The target is a DUF4258 domain-containing protein from Actinomycetes.

Target sequence: MRIHLGLVTATPSVERKLRSKHRGLTLADVRAAIQWPAVCASAWDDHPEYGRRLMAIGNDGRGEIVCYLTPIPYWDEDADTWALRTAWRL

Starting nanobody, numbered sequentially along the chain: QVQLQESGGGLVQAGGSLRLSCAASGSSFGFPLMGWYRQAPGKQRELLASIFISGSALYADSVKDRFTISRDNAKNTVYLQINSLKPEDTAVYYCNSLNFEGDDTLDDYWGQGTQVTVSS

Predicted starting complex, target first:
Amino acid sequence: MRIHLGLVTATPSVERKLRSKHRGLTLADVRAAIQWPAVCASAWDDHPEYGRRLMAIGNDGRGEIVCYLTPIPYWDEDADTWALRTAWRL
Amino acid sequence: QVQLQESGGGLVQAGGSLRLSCAASGSSFGFPLMGWYRQAPGKQRELLASIFISGSALYADSVKDRFTISRDNAKNTVYLQINSLKPEDTAVYYCNSLNFEGDDTLDDYWGQGTQVTVSS
């Protein structure tokens, strides 16, 4: 089953965290790296505190971005829409 | 303590091939995402390929038709097959490991690098 990141979304709280704690990273930067039609790699990760999350890595044209996402709805691993949890520019 | 040890570099003629290896050790949580970068003198370090423990891989457009990343999870070793080598591929090649330890922590580890020199 192939992961499809059709739409990456973020809450205002996540966008604020990226801006303040992650060197000014924006949702637009993340979308450029991992949201279709961008090419990215991904793998599931089972975190003991945060639960199951999708890890992804892509490139937004300025460098690599790595992130965690959860599907919307949370239980649907075949979802087209995904919620960004956090991200880093490498 | 995480250690990454690259091997397989050397001098090769244009058109040749090399297989780089990176053995990883020292993590009780494993190596979920590993990759290869290179840096030529006077240039910025660039990503060539990354691979998750699942086998899902990302390639830079500049090398995707000549380079192949793979891994042997039983040995915690990642490989980079570099084919059809050109003088412009001359660089130090670095292995990298990224560990995702929560929402606010990203740990990265780097090997010491292995030199690849391509003669015309």

Nothing here was measured experimentally; all structures and binding effects are computational predictions.

The first design changed the binder's Ser56 to Leu and Leu106 to Tyr. Ser56, in CDR2, had hydrogen-bonded to the backbone of target Ser42, and Leu106, in CDR3, had rested on target Trp88. Judged against the starting baseline, the predicted hold was far looser. No reliable pose emerged. Leucine cannot make serine's side-chain hydrogen bond, though either mutation could have been responsible.

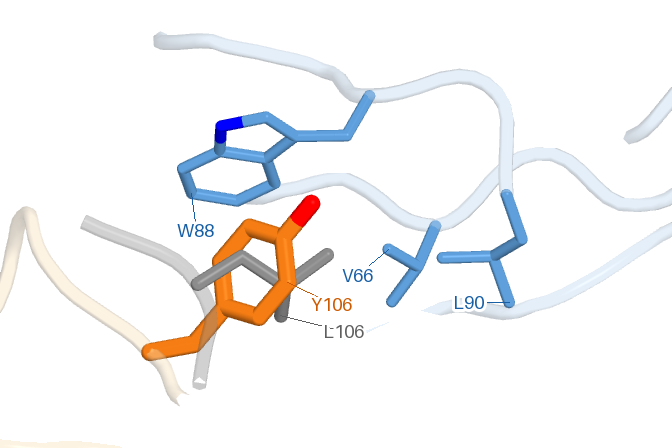
Leu106 to Tyr beside target Val66, Trp88 and Leu90, with the old side chain gray, the new one orange and target residues blue. The close-ups each come from a single predicted structure, whose polar contacts are dashed; the text follows the consensus of the predictions, so the two can differ.

Next came Gly102 to Ile and Leu106 to Ile, both in CDR3. Gly102 had grazed the target's His47, Tyr50, Arg53 and Tyr68, while Leu106 lay on its Trp88. There was reason to expect weaker binding, and the baseline stayed. The binder could not be placed with confidence; perhaps a branched side chain crowded the space around the glycine.

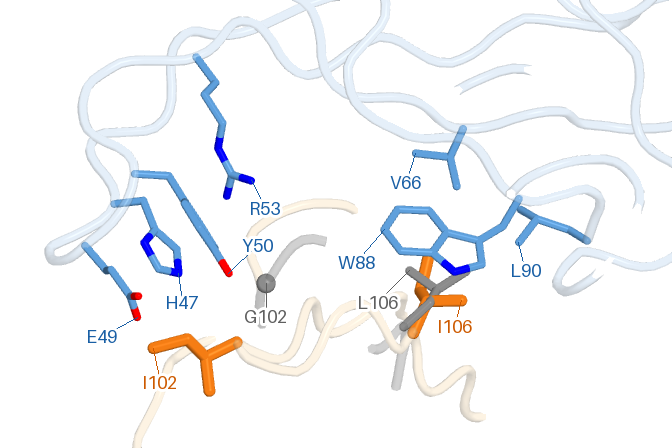
Gly102 to Ile and Leu106 to Ile near target Tyr50, Arg53 and Trp88.

Phe52 to Tyr was combined with Ser56 to Leu and Glu101 to Asp. In CDR2, Phe52 had covered target strand residues Ala41 to Ala43 and Met55 to Ile57, and Ser56 had bonded to target Ser42; Glu101 had no lasting contact. Per the model, binding fell far below the baseline. With the pose unresolved, the recurring Leu56 was a suspect, but so was a new hydroxyl on a largely nonpolar patch.

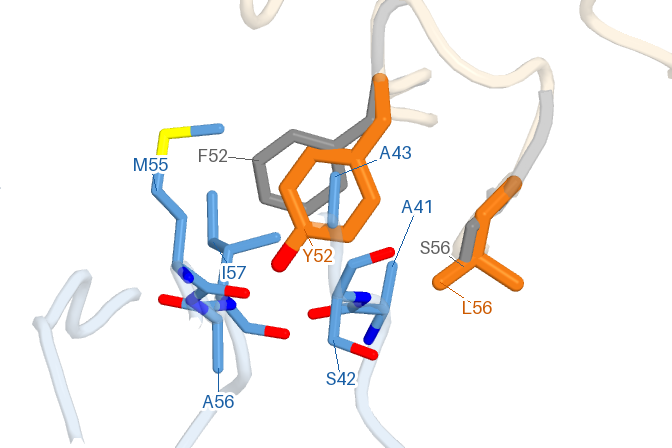
Phe52 to Tyr and Ser56 to Leu by target Ser42, Met55 and Ile57.

Another design paired Asp103 to Thr with Leu106 to Gly. In CDR3, Asp103 had formed salt bridges with the target's Arg53 and Arg85, touched its Tyr50 and made a backbone hydrogen bond to its Thr86. Leu106 had covered target Trp88. The pair greatly weakened predicted binding and was dropped. No dependable pose was found, plausibly because both a charge and a hydrophobic contact were removed.

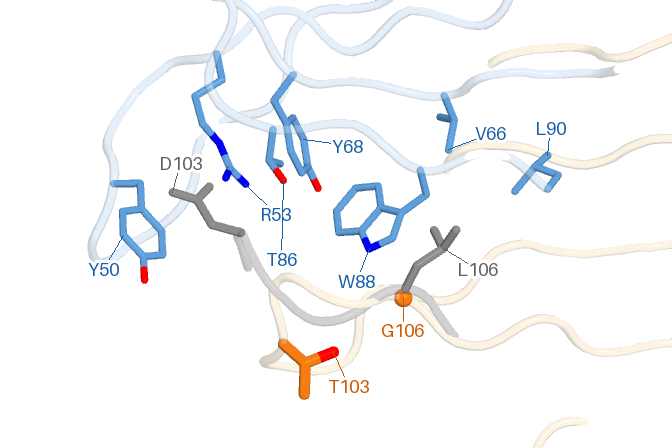
Asp103 to Thr and Leu106 to Gly near target Tyr50, Arg53 and Trp88.

Phe52 to Val and Ser54 to Val altered CDR2, where the ring had spanned the target strands and the serine had brushed target Ser42 and Ala43. With these mutations, modelled binding appeared diminished, so neither was kept. The placement was uncertain, but valine may have been too short to replace the ring.

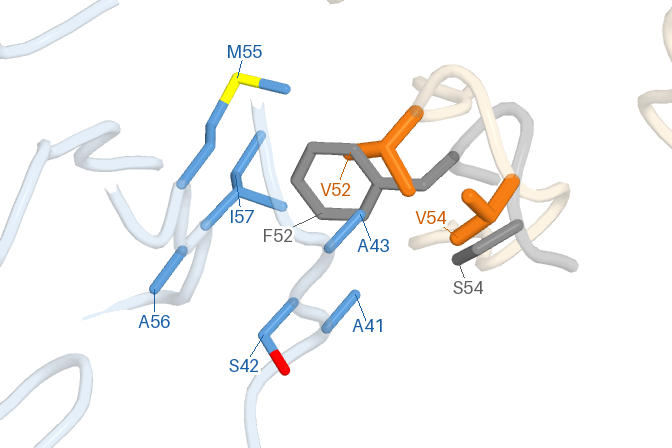
Phe52 to Val and Ser54 to Val by target Ser42, Ala43 and Met55.

CDR3 then received Phe100 to Ile, Asp103 to Glu and Asp104 to Glu. On the target, Phe100 had contacted Met55, Val66 and Tyr68, Asp103 had paired with Arg53 and Arg85, and Asp104 had skimmed Lys17, Lys21, His22 and Trp88. The change helped predicted binding and became the baseline. Ile100 kept the ring's partners and added target Trp88. Glu103 retained the salt bridge to target Arg53 but now packed against Arg85, while Glu104 remained peripheral. The backbone of binder Gly102 also gained a hydrogen bond to target Arg53. The loop probably seated better, though no single mutation could be credited.

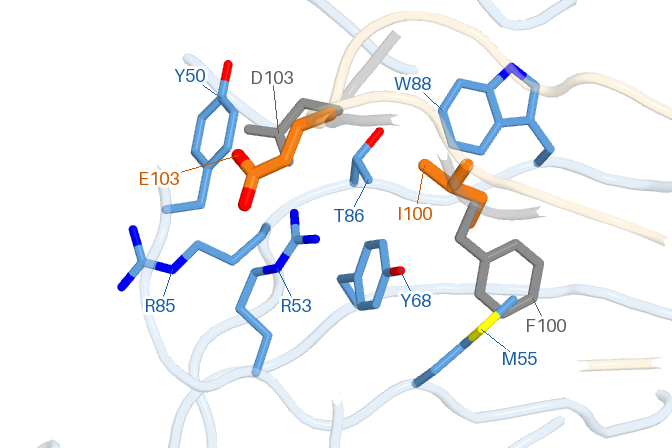
Asp103 to Glu and Phe100 to Ile among target Arg53, Met55, Tyr68 and Trp88.

Ser56 to Thr, Gly102 to Phe and Glu104 to Lys followed. Ser56 and Gly102 had hydrogen-bonded to target Ser42 and Arg53, respectively, and Glu104 had lightly touched target Lys17 and Trp88. The computed hold was much looser than the baseline's, which stood. There was no trustworthy pose, but bulk at 102 and a positive charge near the target's lysine were both plausible liabilities.

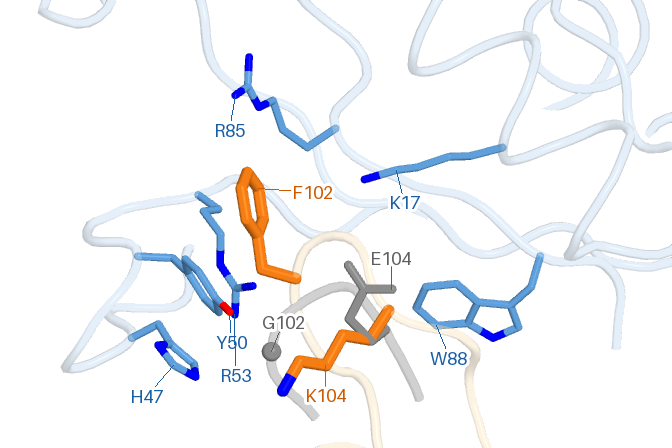
Gly102 to Phe and Glu104 to Lys near target Lys17, Arg53 and Trp88.

The next design carried Phe52 to Met, Ser54 to Gly and Ile100 to Leu. Phe52 had lain across the target strands, Ser54 at their edge, and Ile100 against target Met55, Val66, Tyr68 and Trp88. Weaker binding was expected, and the baseline remained. Met52 preserved the ring's contacts, but Gly54 made no stable ones. Leu100 gained a backbone bond to target Tyr68 yet lost Met55, and binder Gly102 let go of target Arg53, suggesting that side-chain shape at 100 influences how the loop sits.

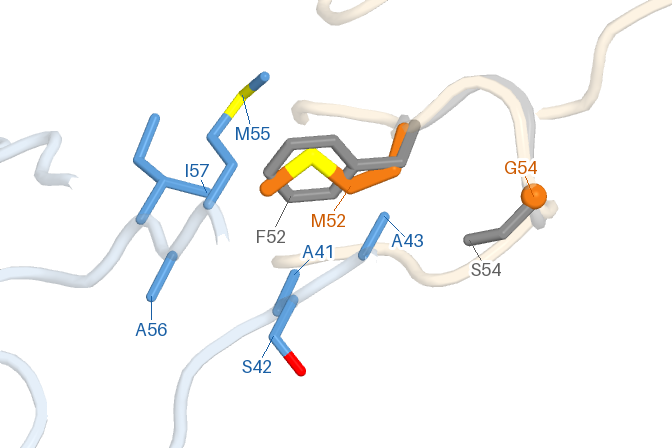
Phe52 to Met and Ser54 to Gly by target Ser42, Ala43 and Met55.

Ser56 to Tyr and Leu58 to Met replaced CDR2 residues that had, respectively, bonded to target Ser42 and packed against target Ile57 and Gly58. Modelled binding dropped steeply from the baseline, and both were discarded. No pose was convincing; tyrosine may have been too large to approach the target backbone as serine had.

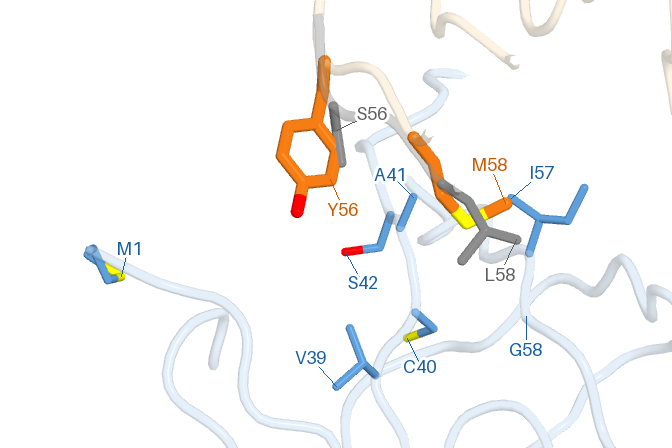
Leu58 to Met and Ser56 to Tyr near target Ser42, Ile57 and Gly58.

Leu58 to Ile was then tried with Ile100 to Trp. Leu58 had touched target Ile57 and Gly58, and Ile100 the hydrophobic patch around target Val66. These mutations sharply weakened predicted binding and were not retained. Ile58 reached target Ala41 to Ala43, but Trp100 lost target Val66 and Trp88, and the bond from binder Gly102 to target Arg53 disappeared. The indole probably fitted poorly where isoleucine had nestled.

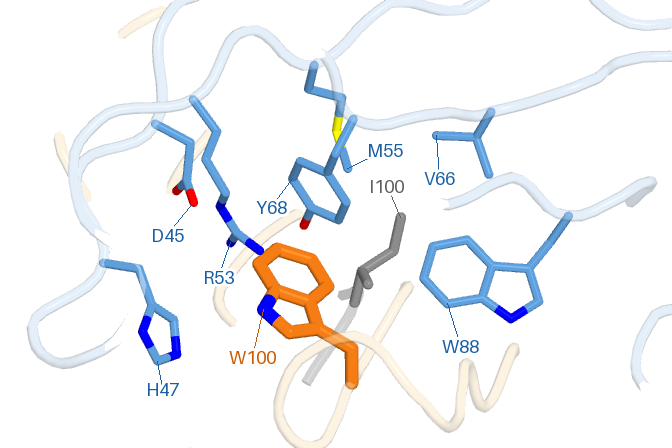
Ile100 to Trp among target Met55, Val66, Tyr68 and Trp88.

Phe52 to Ser, Ser54 to Ile and Glu104 to Tyr changed a residue lying broadly on the target strands and two with only glancing contacts. In their presence, computed binding appeared greatly diminished, leaving the baseline unchanged. The pose was indeterminate, although a small polar residue at 52 would likely leave target Met55 and Ile57 poorly covered.

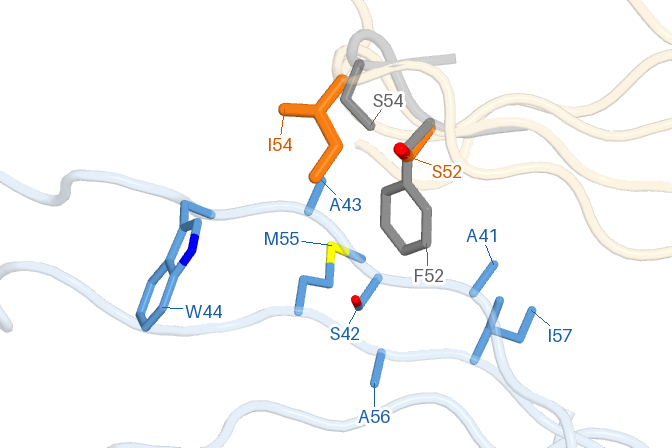
Phe52 to Ser and Ser54 to Ile by target Ala43, Met55 and Ile57.

Glu103 to Tyr came with Thr105 to Ile, also in CDR3. Glu103 had held the salt bridge to target Arg53, and Thr105 had only brushed target Trp88. The change helped predicted binding greatly and became the baseline. Tyr103 packed against the target's Tyr50, Arg53 and Arg85, and Ile105 against its Val66, Thr86 and Trp88. Aromatic rings pack well on arginines, so this and the added hydrophobic burial may have outweighed the lost charge pairing.

The binder also shifted. Its framework Tyr37 met target Glu64 and Leu90, its Gln44 bonded to the backbone of target Gly61, and its Phe52 left target Ala41 and Ser42 to lie on Asp45 and Met55.

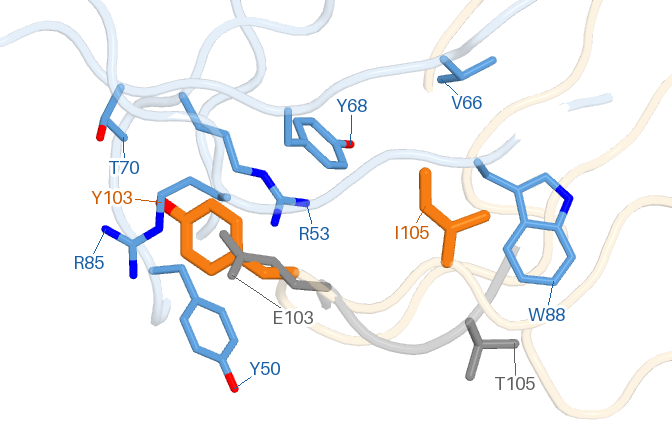
Glu103 to Tyr and Thr105 to Ile among target Tyr50, Arg53, Arg85 and Trp88.

Leu98 to Trp and Tyr103 to Ala came next, replacing CDR3 contacts with target Val66 and with the target's Tyr50 and arginines, respectively. Against the new baseline, the predicted hold was far looser, so both were dropped. The binder moved again: Trp98 touched target Leu90, Ala103 touched target Tyr68 and Thr86, and binder Tyr37 lost its packing. This fitted an anchoring role for Tyr103, though the bulky tryptophan could also have displaced the binder.

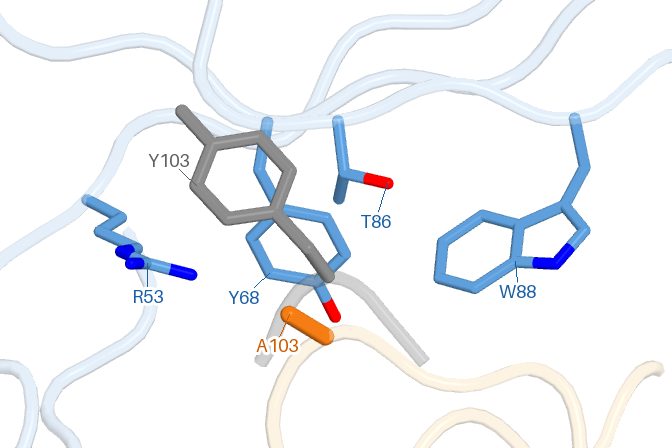
Tyr103 to Ala near target Arg53, Tyr68, Thr86 and Trp88.

Back in CDR2, Ser50 to Glu accompanied Phe52 to Trp. Ser50 had grazed target Ile57, and Phe52 had rested on target Asp45 and Met55. There was reason to expect much weaker binding, and the baseline held. No credible pose remained; a charge beside the target's isoleucine or an oversized ring might explain it.

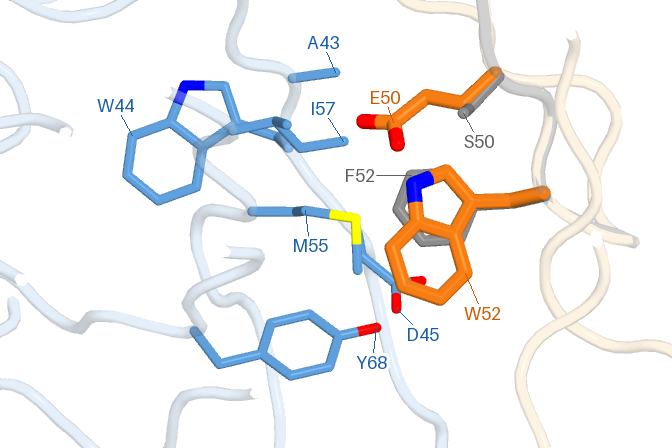
Phe52 to Trp and Ser50 to Glu near target Asp45, Met55 and Ile57.

Ser50 to Arg and Ser56 to Thr replaced serines that only skirted target Ile57 and Trp44, respectively. Per the model, binding fell below the baseline, and neither was adopted. Arg50 packed on target Ile57, while Thr56 stayed marginal. In the framework, Tyr37 gained a hydrogen bond to target Glu64, but Arg45 and Glu46 lost their bonds to it, and Gln44 released target Gly61. The long arginine may have nudged the framework away.

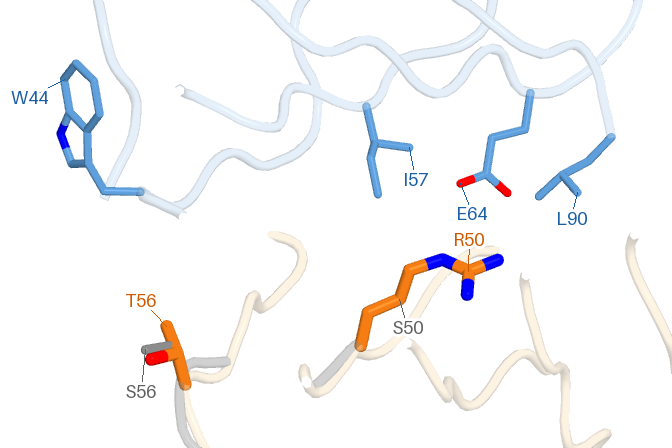
Ser50 to Arg and Ser56 to Thr near target Trp44, Ile57 and Glu64.

Phe52 to Leu was paired with Ser56 to Asn. Phe52 had contacted target Asp45 and Met55, with Ser56 just reaching target Trp44. The pair strengthened predicted binding and became the baseline. Leu52 kept both partners, and Asn56 hydrogen-bonded to the backbone of target Trp44, its amide probably reaching where serine and threonine could not. Binder Leu58, Leu98 and Tyr103 gained contacts with target Met55, Trp88 and Lys17, respectively, although some others were lost, including binder Ile105 against target Val66.

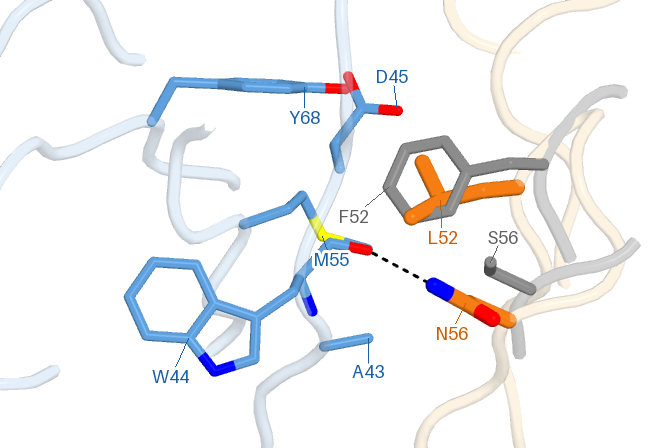
Phe52 to Leu and Ser56 to Asn by target Trp44, Asp45 and Met55.

Leu58 to Lys was combined with Asn96 to Pro and Leu106 to Pro. Leu58 had covered target Ala41 to Ala43, Met55 and Ile57, while the CDR3 residues had faintly touched target Leu90 and Trp88, respectively. Modelled binding appeared severely diminished, and the baseline stood. No reliable pose resulted; lysine would put a charge on a nonpolar patch, and the prolines may have distorted CDR3.

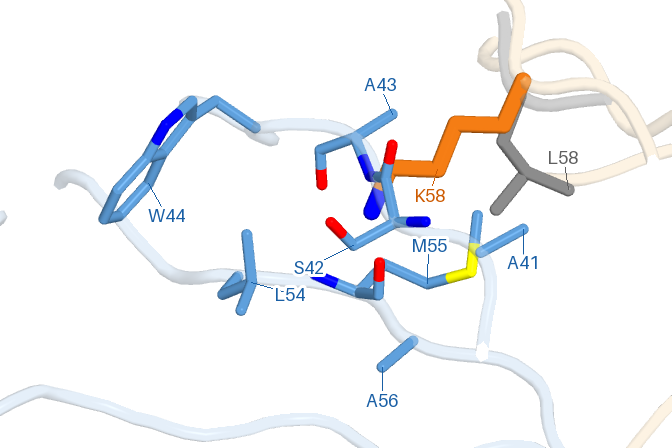
Leu58 to Lys near target Ala41, Ser42, Ala43 and Met55.

The best design overall thus carried Phe52 to Leu, Ser56 to Asn, Phe100 to Ile, Asp103 to Tyr, Asp104 to Glu and Thr105 to Ile. It was predicted to bind far better than the start, with a confidently modelled interface.

Final sequence: QVQLQESGGGLVQAGGSLRLSCAASGSSFGFPLMGWYRQAPGKQRELLASILISGNALYADSVKDRFTISRDNAKNTVYLQINSLKPEDTAVYYCNSLNIEGYEILDDYWGQGTQVTVSS

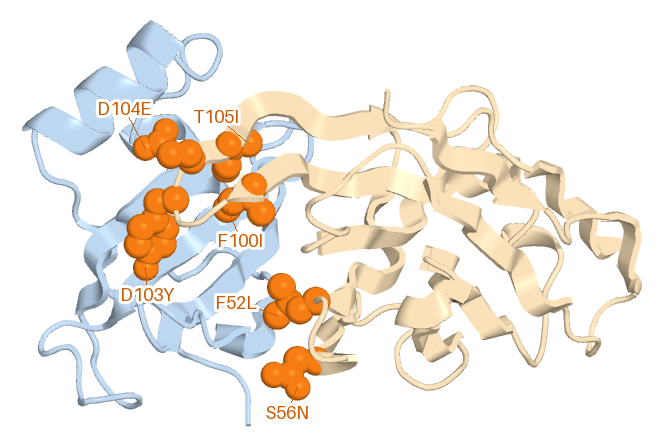
The final complex, with the target pale blue, the binder pale orange and side chains that differ from the start as orange spheres.

For this target, the predictions favor moderately sized aliphatic side chains over its strands: binder Leu52 and Leu58 around target Met55, and binder Leu98, Ile100 and Ile105 across target Val66, Tyr68 and Trp88. They favor tyrosine at binder 103 against the target's Tyr50 and arginines, glycine at 102, and asparagine at 56 to reach the target backbone. Polar contacts complete the modelled interface, with binder Gln44 and Arg45 meeting target Gly61 and Glu64, binder Asp61 pairing with target Arg2, and binder Asp107 and Asp108 with target Arg23.

Since mutations always came in groups, the cautions are inferences. The predictions disfavor tryptophan at binder 52, 98 or 100, bulk at 102, leucine or tyrosine at 56, small residues at 52 or 103, charges at 50 or 58, and prolines at 96 and 106.